# Shaping a nanobody against a blue copper protein-like target

Our target is a blue copper protein-like sequence from the plant order Solanales, possibly one domain of a larger protein.

Here is the target: MASSSTTKFLCLFLILGLASPSLATEHVVGDLLGWNLLVDFNAWASARVFKVGDTLRFNYLPLVHNVVRLPNEASLLNCITDTKLFIDGSGSTSFALNQIGDFYFCSSLFTDCLLNLKMKVSVVA

And here is our starting binder, a nanobody of 118 residues: QVQLVESGGGLVQAGGSLRLSCVVSGSVLIVIDMGWYRQAPGKQRELVAAIASSGRTVYVDSVKGRFTISKDNAKKTVYLQMNSLKPEDTADYFCNLRYLNGLLFDVWGQGTQVTVSS

Backbone model:
Amino acid sequence: MASSSTTKFLCLFLILGLASPSLATEHVVGDLLGWNLLVDFNAWASARVFKVGDTLRFNYLPLVHNVVRLPNEASLLNCITDTKLFIDGSGSTSFALNQIGDFYFCSSLFTDCLLNLKMKVSVVA
Amino acid sequence: QVQLVESGGGLVQAGGSLRLSCVVSGSVLIVIDMGWYRQAPGKQRELVAAIASSGRTVYVDSVKGRFTISKDNAKKTVYLQMNSLKPEDTADYFCNLRYLNGLLFDVWGQGTQVTVSS
């Protein structure tokens, strides 16, 4: 039973709903400033909610910075990058947040990680 | 051509202080970071302190509270104030600069010796 007016009302709510709640979010890490030594990524990440299905986009200058994923918080805190799970240096890195839990990222180039070009991301359902 | 010239090293008694200076000569468009590194005989070069263009700093744990890195952009100079020096701080100290002038450059100074006697 979908009358013409009920269908129009449902289509309006469905259009607004489809535009809002079901799409995964792409988080541009550091917003317009990007992945660099200028941003406090603890503050940036803490202001956001990361859900399974979201992606992270890292924008940076190749050869100046890179993106590595580390296995645990101890590796991130101590900048132990030889245990990395993932590395990309292309200048535009997309990473899918495909499970609940904590993800650890840094730049492994030069002093980047020691200068806190690093970030912990906690993903929820 | 960008060059780094360190100064301020020397012989000092334990508990004493030194201030290292590193002057950047040449045209630098964009500074990424600068740092002080040290190398003791028979050891690998290690980071002591670094400062990003934003002013953010980092120190190796063994020097925290004793050493301070700072910069003077007008003088194109980075400093390392070293207080409460210990014999284990004895090393060659090197200045480093990462910068962009169209391309990425990573340049080093020739070093300045710090010797801390007991």

The site we'll look at on the target consists of loop residues L37, L38, L61, L63, V64, F110, T111 and N116, along with helical residues D112, L114 and L115. Numbering runs sequentially along each chain and follows no antibody scheme.

All the structures are computed, and the effect of each swap is inferred from those models rather than measured. Every round starts from the best design so far and changes the nanobody's binding loops, the CDRs.

## Round 1: R56M+R98K

We begin with two binder arginines: R56 in CDR2 becomes methionine, and R98 in CDR3 becomes lysine. The starting design has no reliable placement on the target, so we can't say what either touches.

With R56M+R98K, predicted binding comes out weaker than for the start. The placement stays uncertain, and we can't tell which swap is responsible.

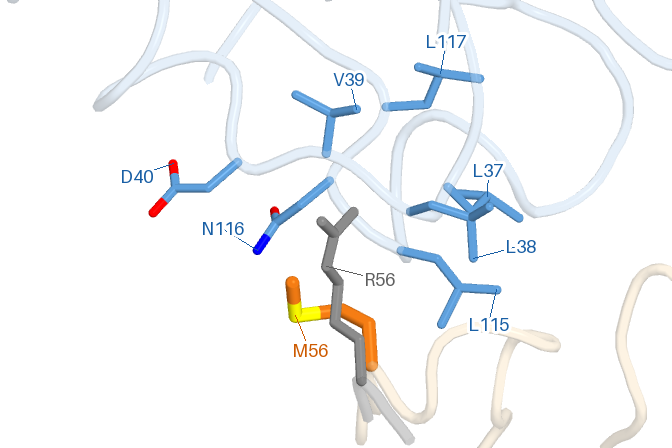
Here is R56M, with the old side chain in gray, the new one in orange, and target residues including L38, D40, L115 and N116 in blue. Throughout, dashed lines are the polar contacts of just the one model drawn; the text goes by what most predictions agree on, which may be fewer bonds.

## Round 2: L103R

Now we put a positive charge into CDR3, replacing a leucine whose contacts are unknown.

It seems from the prediction that the L103R variant binds the target about as strongly as the start. No dependable structure explains why such different side chains fare alike, and we keep leucine.

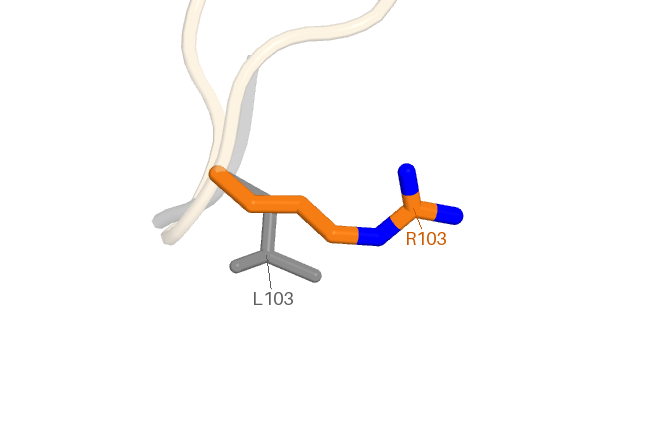
This is L103R, with no target residue near enough to be drawn.

## Round 3: S54M

In CDR2, the small, polar S54, which has no established partner, becomes a long, flexible methionine.

The predicted affinity conferred by S54M trails that of the start. The extra length may be awkward here, but we have no contacts to check that against. Serine stays.

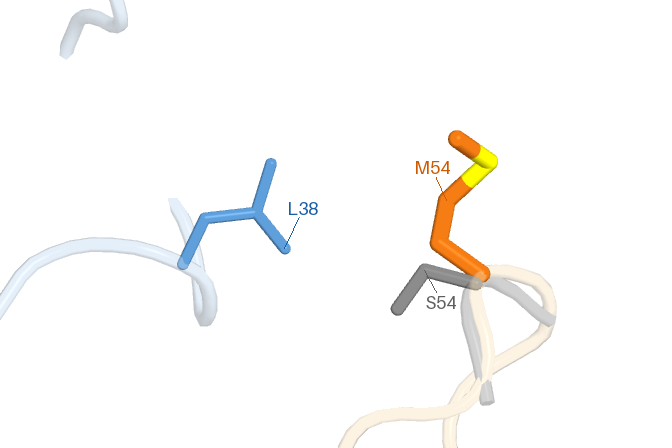
We see S54M near target L38, with the old binder laid onto the new pose.

## Round 4: R56I

This time binder R56, its partners still unknown, changes alone, to a branched, hydrophobic isoleucine.

Following R56I, this binder is expected to bind the target less tightly than the start. Its position remains unresolved, so we can only suspect that arginine's reach or charge is useful. We keep R56.

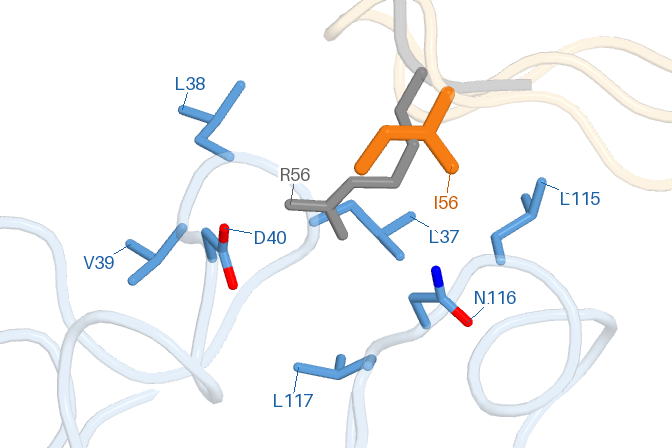
R56I appears with target residues including L37, L38, L115 and N116.

## Round 5: A52R+V58Y

Here two CDR2 side chains grow, alanine to arginine and valine to tyrosine. We can assign contacts to neither original residue.

Taken as a pair, A52R+V58Y appears to disfavor binding in the model, so the start remains the best design so far. We have no trustworthy pose, and either swap could account for the loss.

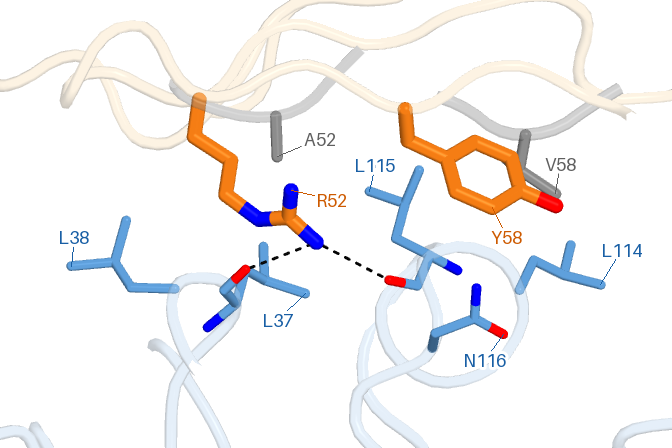
A52R+V58Y is shown with target L37, L38, L114, L115 and N116.

## Round 6: A50N

Next, A50 in CDR2, with no known contacts, trades its methyl group for asparagine's larger, polar side chain.

With A50N, computed binding comes out weaker than for the start, and alanine stays. Perhaps this position needs something small or nonpolar, though the modelled complex is too uncertain to say.

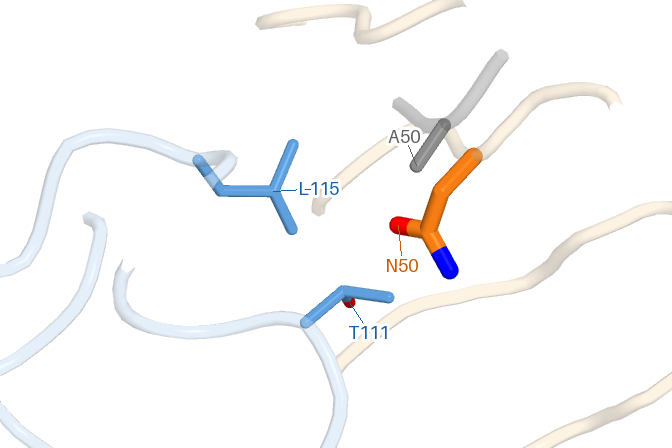
Here is A50N with target T111 and L115.

## Round 7: S54K+L100I

We give CDR2 a lysine at position 54 and, in CDR3, exchange L100 for its isomer isoleucine. Again, the old contacts are unknown.

It seems that the S54K+L100I variant binds the target less strongly than the start, as modelled, so neither swap is kept. No clear pose emerges. Lysine, like methionine, may be too long at 54, but the change in branching at 100 could equally be the cause.

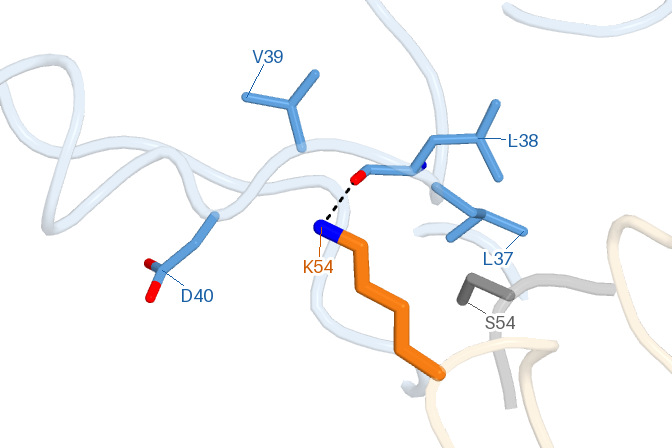
S54K is drawn with target L37, L38, V39 and D40.

## Round 8: L104F

Further along CDR3, L104, which we can't yet place against the target, becomes an aromatic phenylalanine.

Taken on its own, L104F appears to favor binding in the prediction, and this becomes the best design so far. We now have a credible pose, with binder F104 resting against target V64 and F110. The broad ring probably covers this hydrophobic patch better than leucine can.

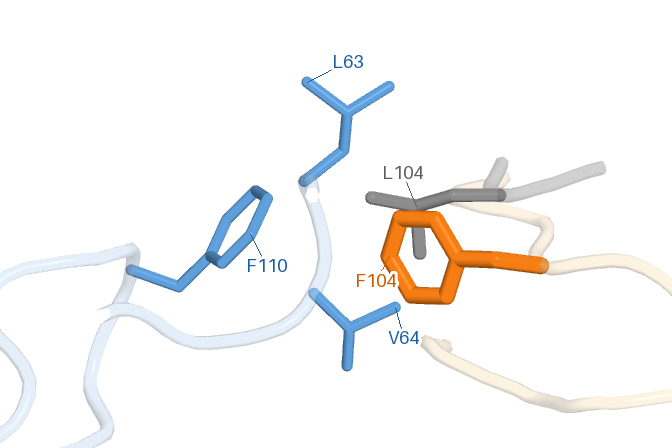
This view shows L104F with target L63, V64 and F110.

## Round 9: S54T+V58Y

Carrying F104 forward, we return to CDR2 with threonine at 54 and tyrosine at 58. Beforehand, S54 just grazes target L37, while V58 lies against target L114 and L115.

With S54T+V58Y, predicted binding comes out far stronger than for the best design so far, and we keep both. T54 now meets target L38, and Y58 sits against target L114. Threonine's added methyl and tyrosine's ring plausibly suit these leucines, though we can't divide the credit. Notice that V58Y also belongs to the losing pair in round 5, with another partner and background.

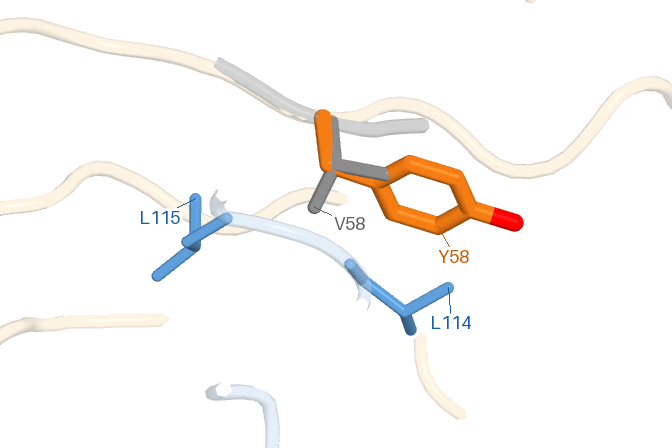
V58Y appears beside target L114 and L115.

## Round 10: R98Y

Now R98 in CDR3 becomes tyrosine. The arginine hydrogen-bonds to the backbone of target V64, leans on target F110 and forms a salt bridge with target D112.

The modelled affinity conferred by R98Y trails that of the best design so far. The nanobody adopts a different pose, with Y98 against target G34, N59, Y60 and L61. Tyrosine can't supply the salt bridge, and losing arginine's combined interactions likely removes an anchor. We keep R98.

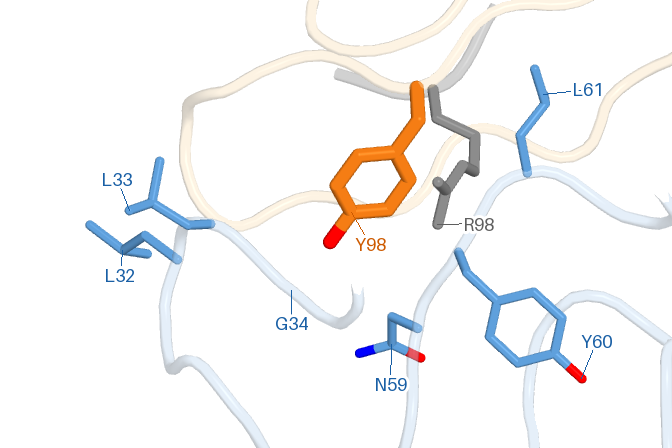
R98Y is shown with target residues including G34, N59, Y60 and L61, with the old binder laid onto the new pose.

## Round 11: F104Y

Let's add a hydroxyl to binder F104, the ring that covers target V64 and F110.

Following F104Y, this binder is predicted to bind the target less tightly, so phenylalanine stays. Y104 touches the same residues, and binder A52 even gains contact with target L115, so the contacts don't explain the loss. One possibility is the cost of drawing a hydroxyl out of water toward a hydrophobic surface.

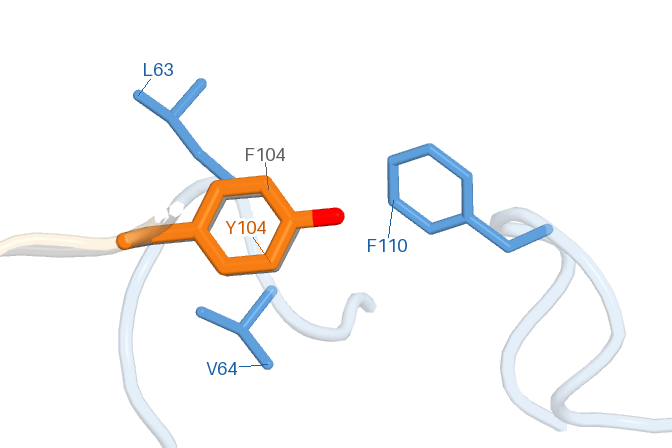
Here is F104Y with target L63, V64 and F110.

## Round 12: D106N

D106 in CDR3 only brushes target F110. Swapping it for asparagine keeps roughly its shape and removes its negative charge.

Taken on its own, D106N appears to favor computed binding, and we carry it forward. N106 makes the same marginal contact, but elsewhere binder D33 no longer sits close to target D112, another negative residue. Reduced repulsion is therefore a reasonable explanation, although an indirect one.

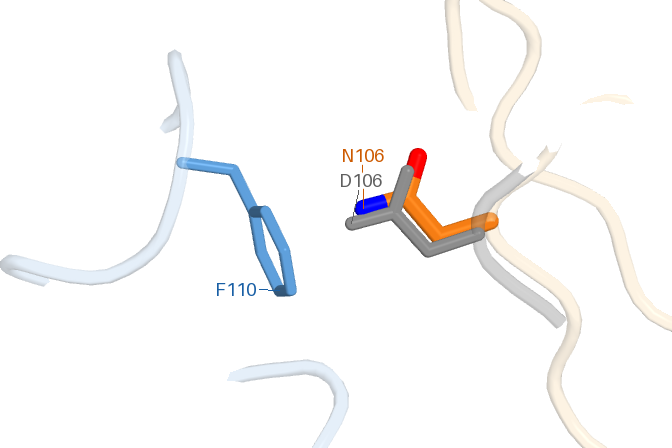
We see D106N with target F110.

## Round 13: A52V+R98L

Binder A52, which now lies against target L115, becomes valine. Binder R98 becomes leucine, having engaged target F110, D112 and the backbone of V64.

With A52V+R98L, predicted binding comes out far weaker than for the best design so far, and we drop both. The pose changes: V52 only skims target L37, V64 and H65, while L98 settles on target Y60 and L61. Round 10 makes the missing arginine a likely contributor, but valine's bulk may matter too.

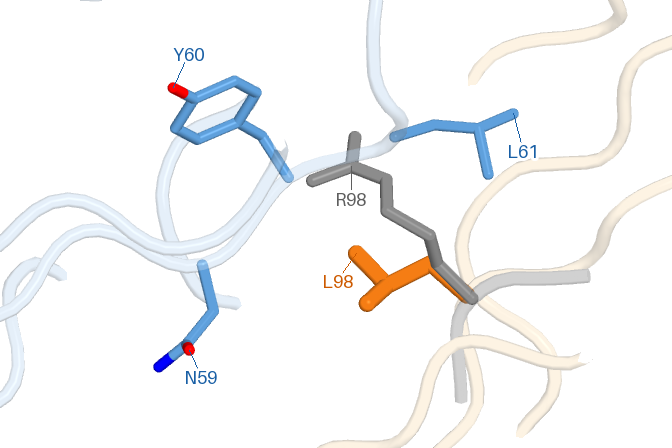
R98L appears with target N59, Y60 and L61, with the old binder laid onto the new pose.

## Round 14: F104K

We replace binder F104, still against target V64 and F110, with a flexible, positively charged lysine.

It seems from the model that the F104K variant binds the target less strongly than the best design so far. K104 retains target V64 but loses F110, and binder D33 is again near target D112. Both the lost ring contact and the renewed repulsion could contribute, and we keep phenylalanine.

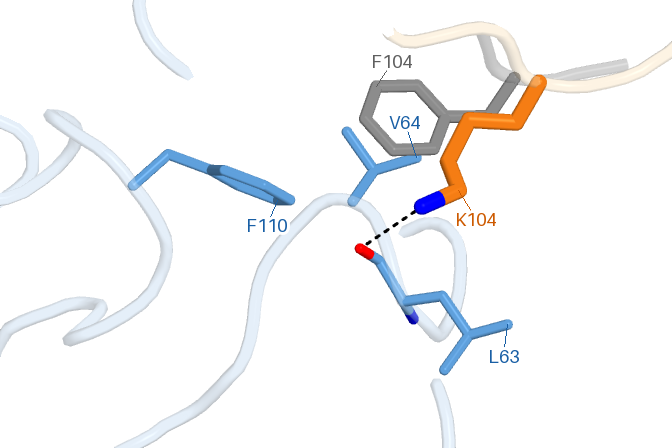
F104K is drawn with target L63, V64 and F110.

## Round 15: F104I

What about isoleucine at the same position? It replaces the ring on target V64 and F110 with a hydrophobic side chain branched near the backbone.

The computed affinity conferred by F104I falls far below that of the best design so far, so F104 stays. I104 touches target L63 and V64 but misses F110. Binder I32 picks up target V64, and binder D33 approaches target D112. Hydrophobicity alone seems insufficient, and shape may explain why isoleucine loses more than flexible lysine.

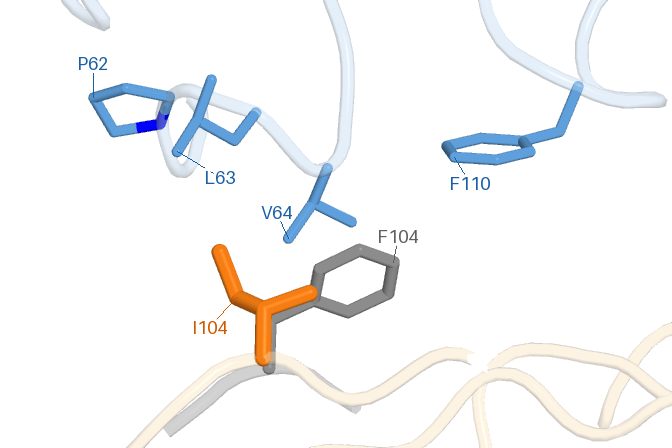
This is F104I with target P62, L63, V64 and F110.

## Round 16: A52S+F104Y

Here we add two hydroxyls to the binder: one to A52, which touches target L115, and one to F104, which touches target V64 and F110.

Following A52S+F104Y, this binder is expected to bind about as tightly as the best design so far, which we retain. S52 scarcely reaches target L115, Y104 keeps only target V64, and binder D33 nears target D112. Meanwhile, binder Y37 and N96 come against target F110. Those contacts may compensate, which could explain why tyrosine loses in round 11 but this pair holds level.

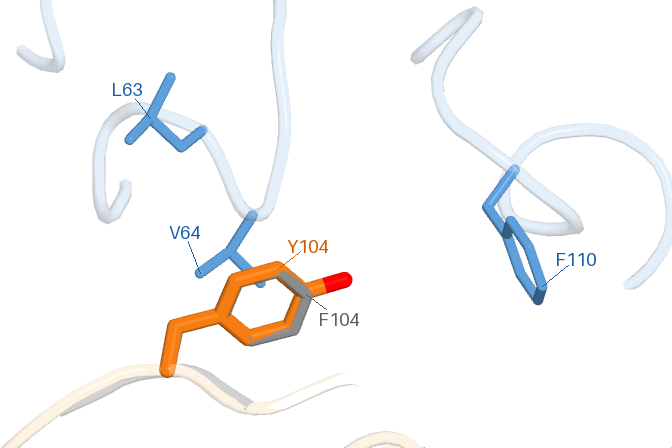
F104Y is shown alongside target L63, V64 and F110.

## What this target wants from a binder

Our best design overall carries S54T+V58Y+L104F+D106N. It has a confidently modelled interface and is predicted to bind far more strongly than the start.

Here is its sequence: QVQLVESGGGLVQAGGSLRLSCVVSGSVLIVIDMGWYRQAPGKQRELVAAIASTGRTYYVDSVKGRFTISKDNAKKTVYLQMNSLKPEDTADYFCNLRYLNGLFFNVWGQGTQVTVSS

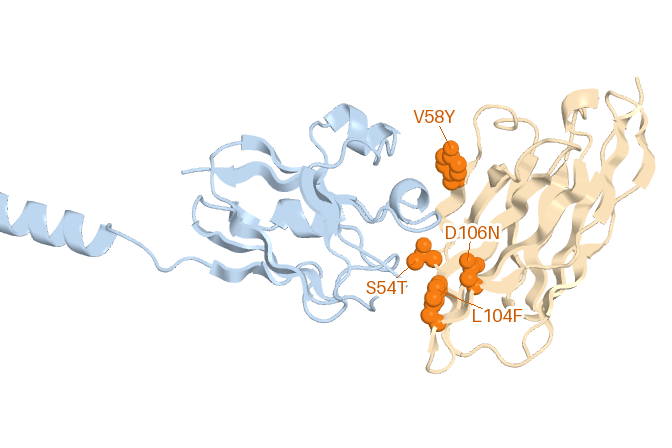
The whole final complex has the target in pale blue, the binder in pale orange, and the side chains that differ from the start as orange spheres.

So what do the predictions favor? In CDR3, they favor arginine at 98, which pairs with target D112, hydrogen-bonds to the V64 backbone and lies against F110. At binder position 104, they favor a plain aromatic ring over target V64 and F110: in single-swap comparisons, phenylalanine beats leucine, tyrosine, lysine and isoleucine. Binder L100 adds hydrophobic contact with target L61, and neutral asparagine is preferred to aspartate at 106.

In CDR2, they favor compact side chains against the target's leucines, with A50 and A52 on L115 and T54 on L38. Larger ones extend the contact, R56 to target L115 and N116, and Y58 to target L114. Remember that T54 and Y58 earn their place only as a pair. Target T111 is met by binder A50, framework L47 and a hydrogen bond from D33 in CDR1, which also touches target L115.

Finally, the predictions argue against replacing either interface arginine, putting methionine at 54 or asparagine at 50, and giving up the ring at 104. More tentatively, they favor keeping the binder's negative charge away from target D112.